The target is a VHS domain-containing protein from Mesangiospermae.

Target sequence: MAASDLVNAATNENLKEVDWGKNIQICELVAKHHGQGKDVIKSVKKRLRSKNTNVQLFSVMLLEMLLNNCGEHIHMQIIDNRVLPLLVKIVKKKTQMPVEERIFLLLEAVQTLVGGASGKFPQYYYAYCDLMVCTLNS

Starting nanobody, numbered sequentially along the chain: QVQLQESGGGLVQPGGSLRLSCAASGSTSSIDAMGWYRQPPGKQREWVATILRSGSTYYADSVKGRFAISRDNAKNTVYLQMNDLKPEDTAVYYCNASAILSNSWGQGTQVTVSS

All structures and binding effects described here are computed predictions, not measurements.

## Design 1: S98L

Is the S98L variant a weaker or stronger partner for the target than the starting nanobody?

Prediction: Weaker, it appears. In the binder's CDR3 loop, Ser98 rests against target Trp20. Leucine only grazes target Trp20, Glu64, Asn68 and Arg102. The binder also shifts, and its Tyr58 loses a hydrogen bond to the backbone of target Val18. A branched, nonpolar side chain may fit this partly polar spot poorly. The starting nanobody remains the current lead.

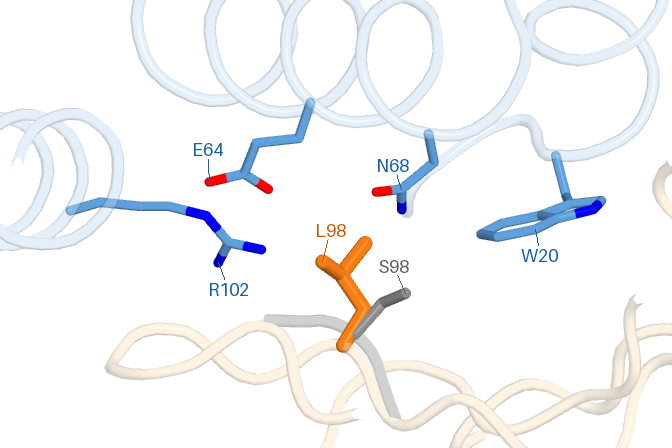
S98L near target Trp20, Glu64, Asn68 and Arg102, with the old binder laid onto the new pose, the old side chain gray, the new one orange and target residues blue. In every panel, a dashed line is a polar contact in that particular model; a bond that most other predictions lack is treated as absent in the text.

## Design 2: L101M

Is the L101M variant likely to gain or lose affinity?

Prediction: Likely neither; modelled affinity holds. Binder Leu101, in CDR3, sits on a hydrophobic patch formed by target Leu67, Leu106, Ala109 and Val110. Methionine keeps these contacts and also reaches target Leu113, so the patch seems to accept either side chain. The substitution is not kept.

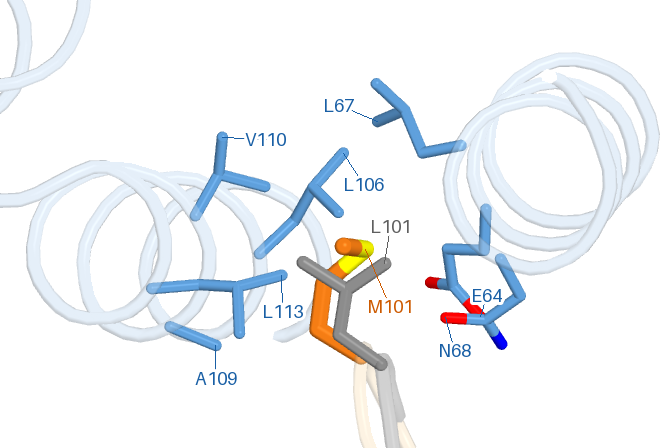
L101M among target Leu67, Leu106, Ala109, Val110 and Leu113.

## Design 3: D32E+R53K

Does the D32E+R53K variant lose affinity for the target?

Prediction: No, it is expected to gain affinity. In CDR1, binder Asp32 forms a salt bridge with target Arg102. The longer glutamate retains it, despite coming near the like charge of target Glu64. At binder position 53, in CDR2, neither arginine nor lysine makes a lasting contact. The extra reach may suit the salt bridge, but neither substitution can be credited alone. This design becomes the current lead.

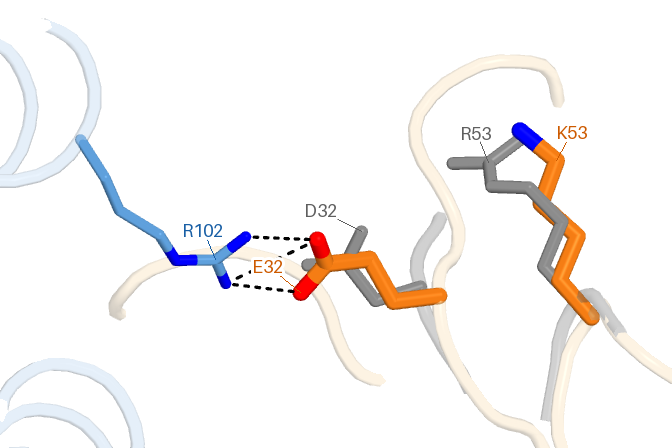
D32E+R53K, shown with target Arg102.

## Design 4: I100P

True or false: the I100P variant binds less tightly than the current lead?

Prediction: True, its computed binding is far weaker. Binder Ile100, in CDR3, lies against target Glu64, Arg102 and Leu105. With proline, the nanobody docks differently and this residue meets target Met1 instead. Proline restricts the backbone, which may prevent the loop from taking its former shape. The lead keeps isoleucine.

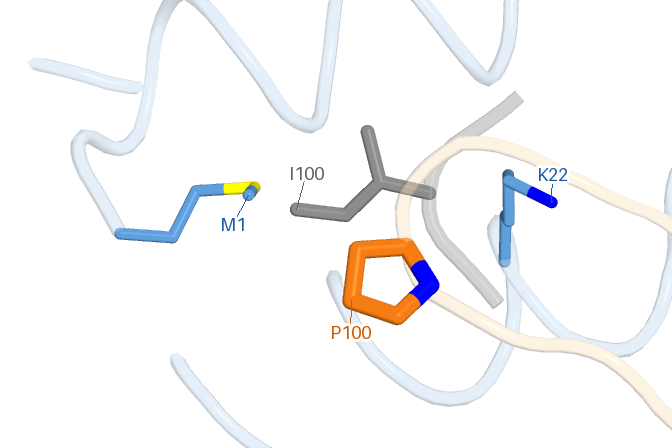
I100P with target Met1 and Lys22, the old binder laid onto the new pose.

## Design 5: L52T+L101F

Does L52T+L101F weaken or strengthen the binder's grip?

Prediction: It greatly weakens the modelled grip. In the lead, Leu52 of CDR2 contacts target Glu17 and Trp20, while binder Leu101 occupies the hydrophobic patch. The variant cannot be placed reliably on the target, so its contacts are unknown. A rigid ring may crowd a patch that accepts leucine and methionine, though threonine could also be responsible. Both substitutions are dropped.

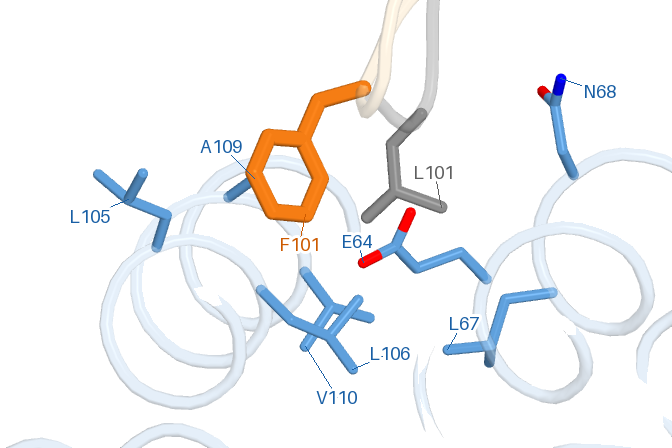
L101F laid onto the earlier pose, near target Leu67, Leu106, Ala109 and Val110.

## Design 6: S98K

Is the S98K variant a weaker or stronger partner?

Prediction: Weaker, the modelling suggests. Ser98 in the current lead only brushes target Trp20, whereas lysine lies against both that ring and target Met65. The added contact does not pay, perhaps because it brings a charge beside nonpolar groups. The lead is unchanged.

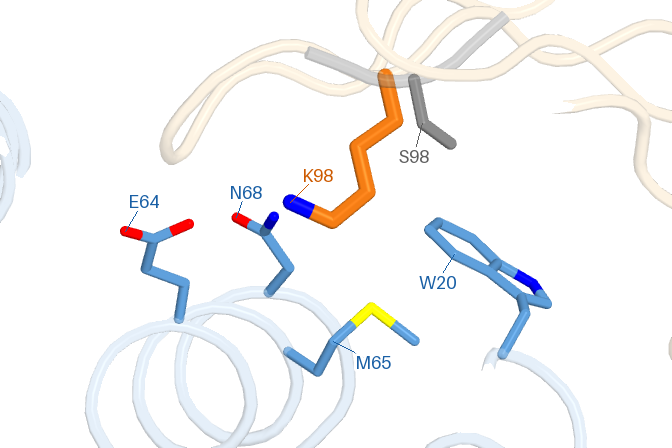
S98K with target Trp20, Glu64, Met65 and Asn68.

## Design 7: S54D+S98V

Is the S54D+S98V variant likely to gain or lose affinity?

Prediction: It is expected to lose a great deal. Binder Ser54, in CDR2, hydrogen-bonds to target Glu17, and binder Ser98 lightly touches target Trp20. No dependable binding arrangement emerges once both are replaced. Aspartate would swap a hydrogen-bond donor for a negative charge beside a glutamate, so repulsion is plausible, but the part valine plays cannot be separated out. Neither is kept.

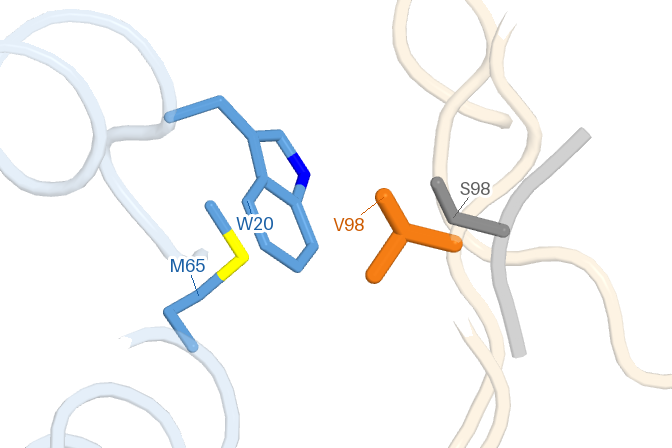
S98V with target Trp20 and Met65.

## Design 8: L52F

Does the L52F variant lose affinity?

Prediction: Yes, computed affinity falls sharply. Binder Leu52 fits against target Glu17 and Trp20, but with phenylalanine the nanobody's position becomes uncertain. The ring may be too bulky for a place where CDR2 approaches the target closely. The current lead stands.

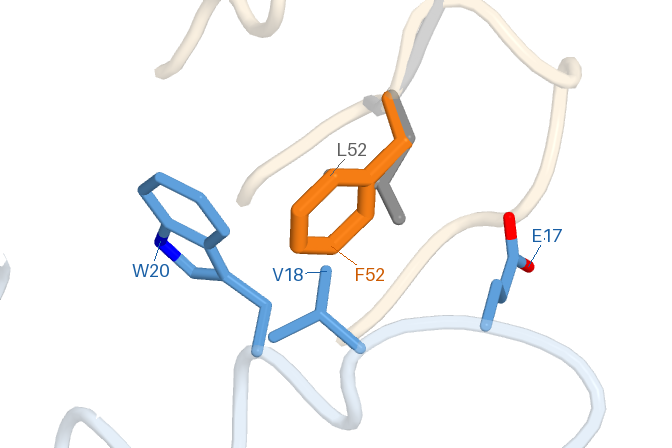
L52F laid onto the earlier pose, beside target Glu17, Val18 and Trp20.

## Design 9: E32S

True or false: the E32S variant binds less tightly than the current lead?

Prediction: True, it is predicted to bind far less tightly. Serine is short and uncharged, so it cannot replace the salt bridge from binder Glu32 to target Arg102, and no convincing complex results. Since aspartate and glutamate both make that bridge, a negative charge here appears important. Glutamate stays.

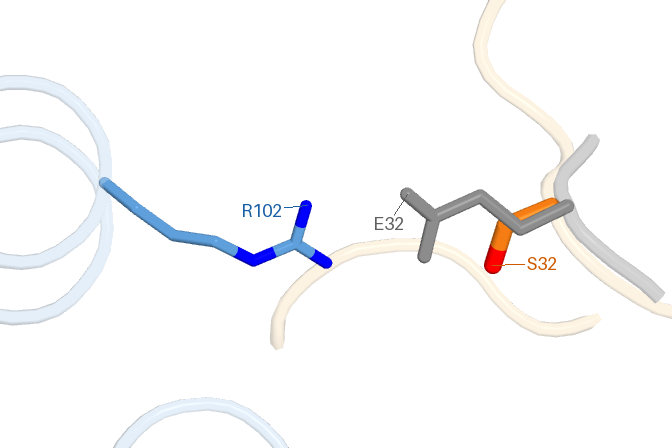
E32S with target Arg102.

## Design 10: S56K

Does S56K weaken or strengthen the binder's grip?

Prediction: It severely weakens the predicted grip. Binder Ser56, in CDR2, hydrogen-bonds to target Glu17. Lysine offers a complementary charge, yet the variant has no well-defined position on the target. Its long side chain may not fit where a short hydroxyl does. It is set aside.

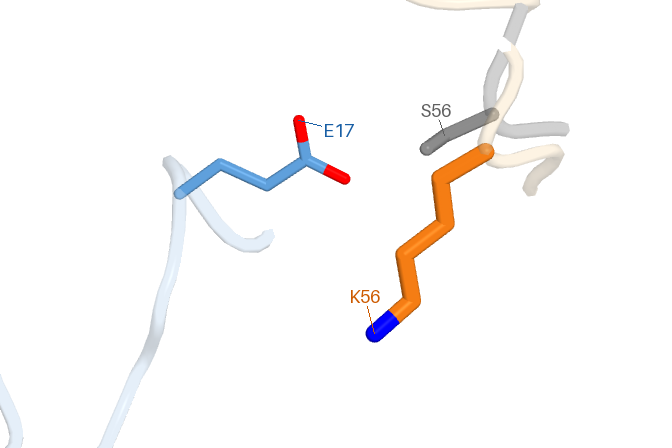
S56K with target Glu17.

## Design 11: T50P+S56T

Is the T50P+S56T variant a weaker or stronger partner?

Prediction: Much weaker, as modelled. In CDR2, binder Thr50 leans on and hydrogen-bonds to target Trp20, while binder Ser56 bonds to target Glu17. Proline removes a hydroxyl and may distort the strand, and threonine at 56 adds a methyl group that could crowd its partner. With no trustworthy structure for the variant, the cause stays open. Neither substitution is carried forward.

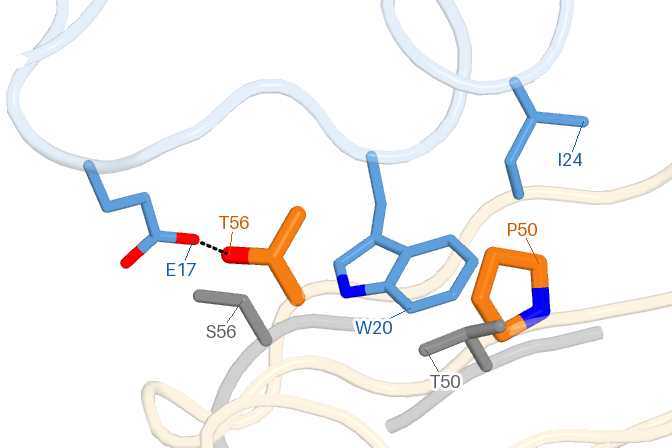
T50P+S56T with target Glu17, Trp20 and Ile24.

## Design 12: S98Y

Is the S98Y variant likely to gain or lose affinity?

Prediction: A gain is expected. Where serine only skims target Trp20, tyrosine settles against it and hydrogen-bonds to target Glu64. Binder Ile100 also gains contact with target Leu106, and binder Leu101 with target Glu64. A ring tipped with a hydroxyl seems to suit this mixed surface in a way that leucine and lysine do not. This design becomes the current lead.

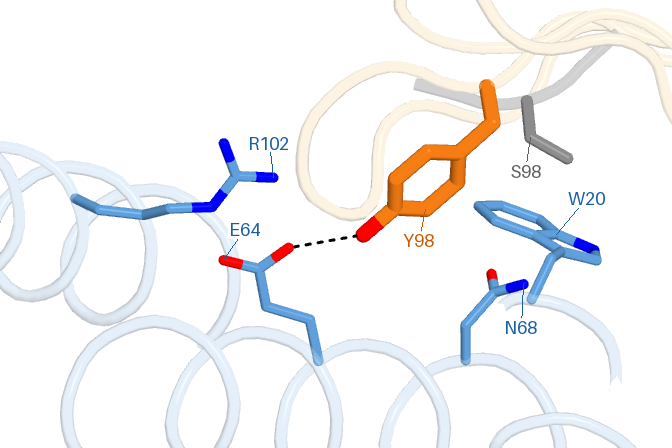
S98Y with target Trp20, Glu64, Asn68 and Arg102.

## Design 13: Y98F+I100V

Does the Y98F+I100V variant lose affinity?

Prediction: Yes, the predicted loss is large. Binder Phe98 contacts target Trp20, Glu64, Met65 and Asn68, but lacks the hydroxyl that bonds to the glutamate. The shorter Val100 of the binder makes only glancing contact with target Glu64, Leu105 and Leu106, where isoleucine sits snugly. Either loss, or both, could explain the result. The lead keeps Tyr98 and Ile100.

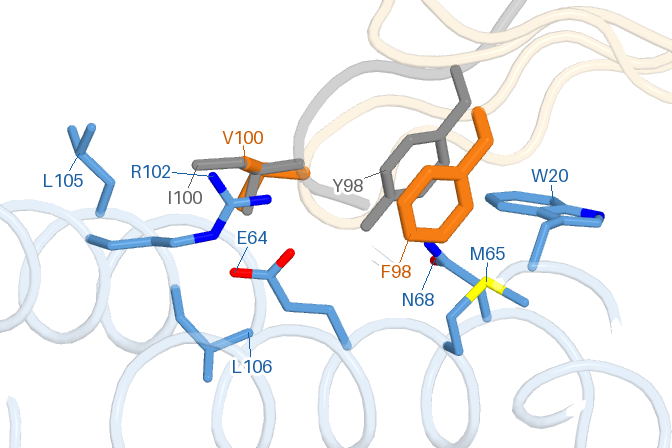
Y98F+I100V with target Trp20, Glu64, Met65, Leu105 and Leu106.

## Design 14: L52S+S102P

True or false: the L52S+S102P variant binds less tightly than the current lead?

Prediction: False; it is computed to bind more tightly. Binder Ser52 retains only a faint version of leucine's contact with target Glu17 and Trp20. In CDR3, binder Pro102 grazes target Asn68, where serine has no stable partner.

Elsewhere, binder Glu32 meets target Trp20 and no longer lies close to target Glu64, while binder Tyr58 and Tyr98 reach target Gly21 and Met65, respectively. Target Trp20, however, loses its contact with binder Trp47 and its hydrogen bond to binder Thr50. A smaller residue 52 or a stiffer CDR3 may help the binder settle, but neither is tested alone. Both join the current lead.

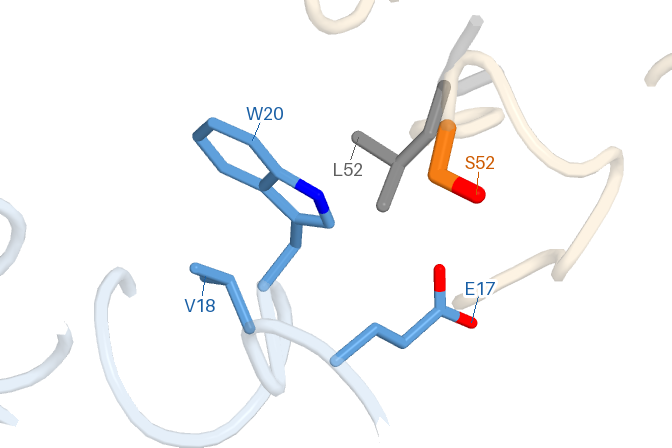
L52S with target Glu17, Val18 and Trp20.

## Design 15: I100L+P102R

Does I100L+P102R weaken or strengthen the binder's grip?

Prediction: Neither, the modelled grip is essentially unchanged. Binder Leu100 sits more loosely than isoleucine on target Glu64, Arg102 and Leu105, and backbone hydrogen bonds from binder positions 100 and 103 to target Asn68 disappear. The binder's new Arg102, like proline, just brushes that asparagine. New contacts may compensate: binder Trp47, Thr50 and Tyr98 meet target Gln25, Ile24 and Asn68, respectively. The pair is not adopted.

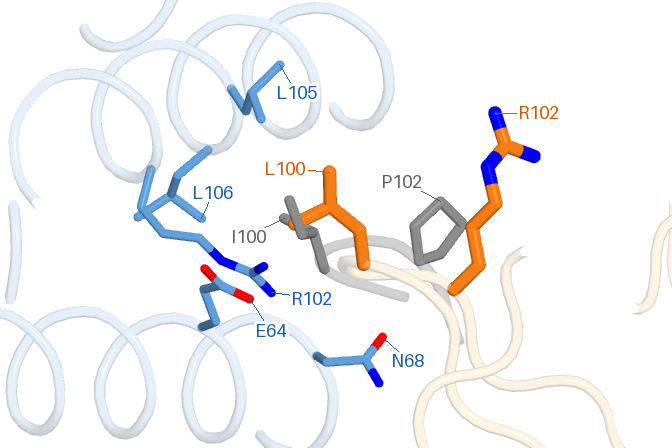
Binder substitutions I100L+P102R with target Glu64, Asn68, Arg102, Leu105 and Leu106.

## What the predictions favor

Design 14 is the best overall. It carries D32E+L52S+R53K+S98Y+S102P, has a confidently modelled interface, and is predicted to bind far better than the starting nanobody.

Final sequence: QVQLQESGGGLVQPGGSLRLSCAASGSTSSIEAMGWYRQPPGKQREWVATISKSGSTYYADSVKGRFAISRDNAKNTVYLQMNDLKPEDTAVYYCNAYAILPNSWGQGTQVTVSS

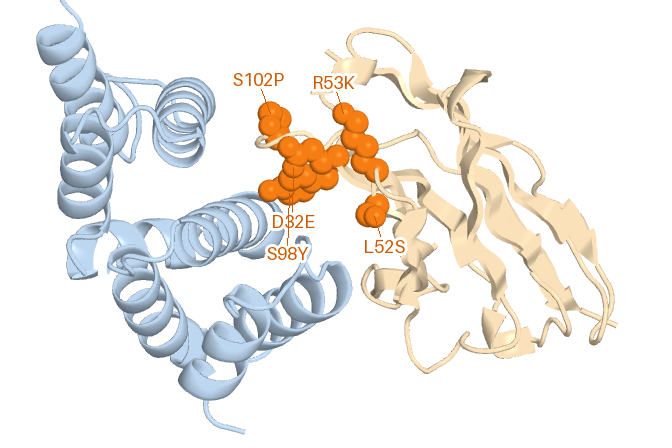
The final complex, with the target pale blue, the binder pale orange and side chains that differ from the start as orange spheres.

The predictions favor a binder that surrounds target Trp20, here with Glu32, Ala33, Thr50, Tyr58 and Tyr98. Binder position 32 does best with an acidic side chain that pairs with target Arg102. At binder position 98, tyrosine supplies both a ring for the tryptophan and a hydroxyl for target Glu64.

In CDR2, serines at 54 and 56 are favored as hydrogen-bond partners for target Glu17. In CDR3, aliphatic residues at 100 and 101 cover the target's helical surface around Leu106, with methionine an even trade for leucine at 101, while binder Asn103 hydrogen-bonds to target Asn68. Binder Ser52 and Pro102 are supported only as a pair.

The predictions argue against removing the charge at binder position 32, and against phenylalanine at 52, lysine at 56, leucine or lysine at 98, and proline at 100. The pairs L52T+L101F, S54D+S98V, T50P+S56T and Y98F+I100V are also disfavored, although the blame within each is unresolved.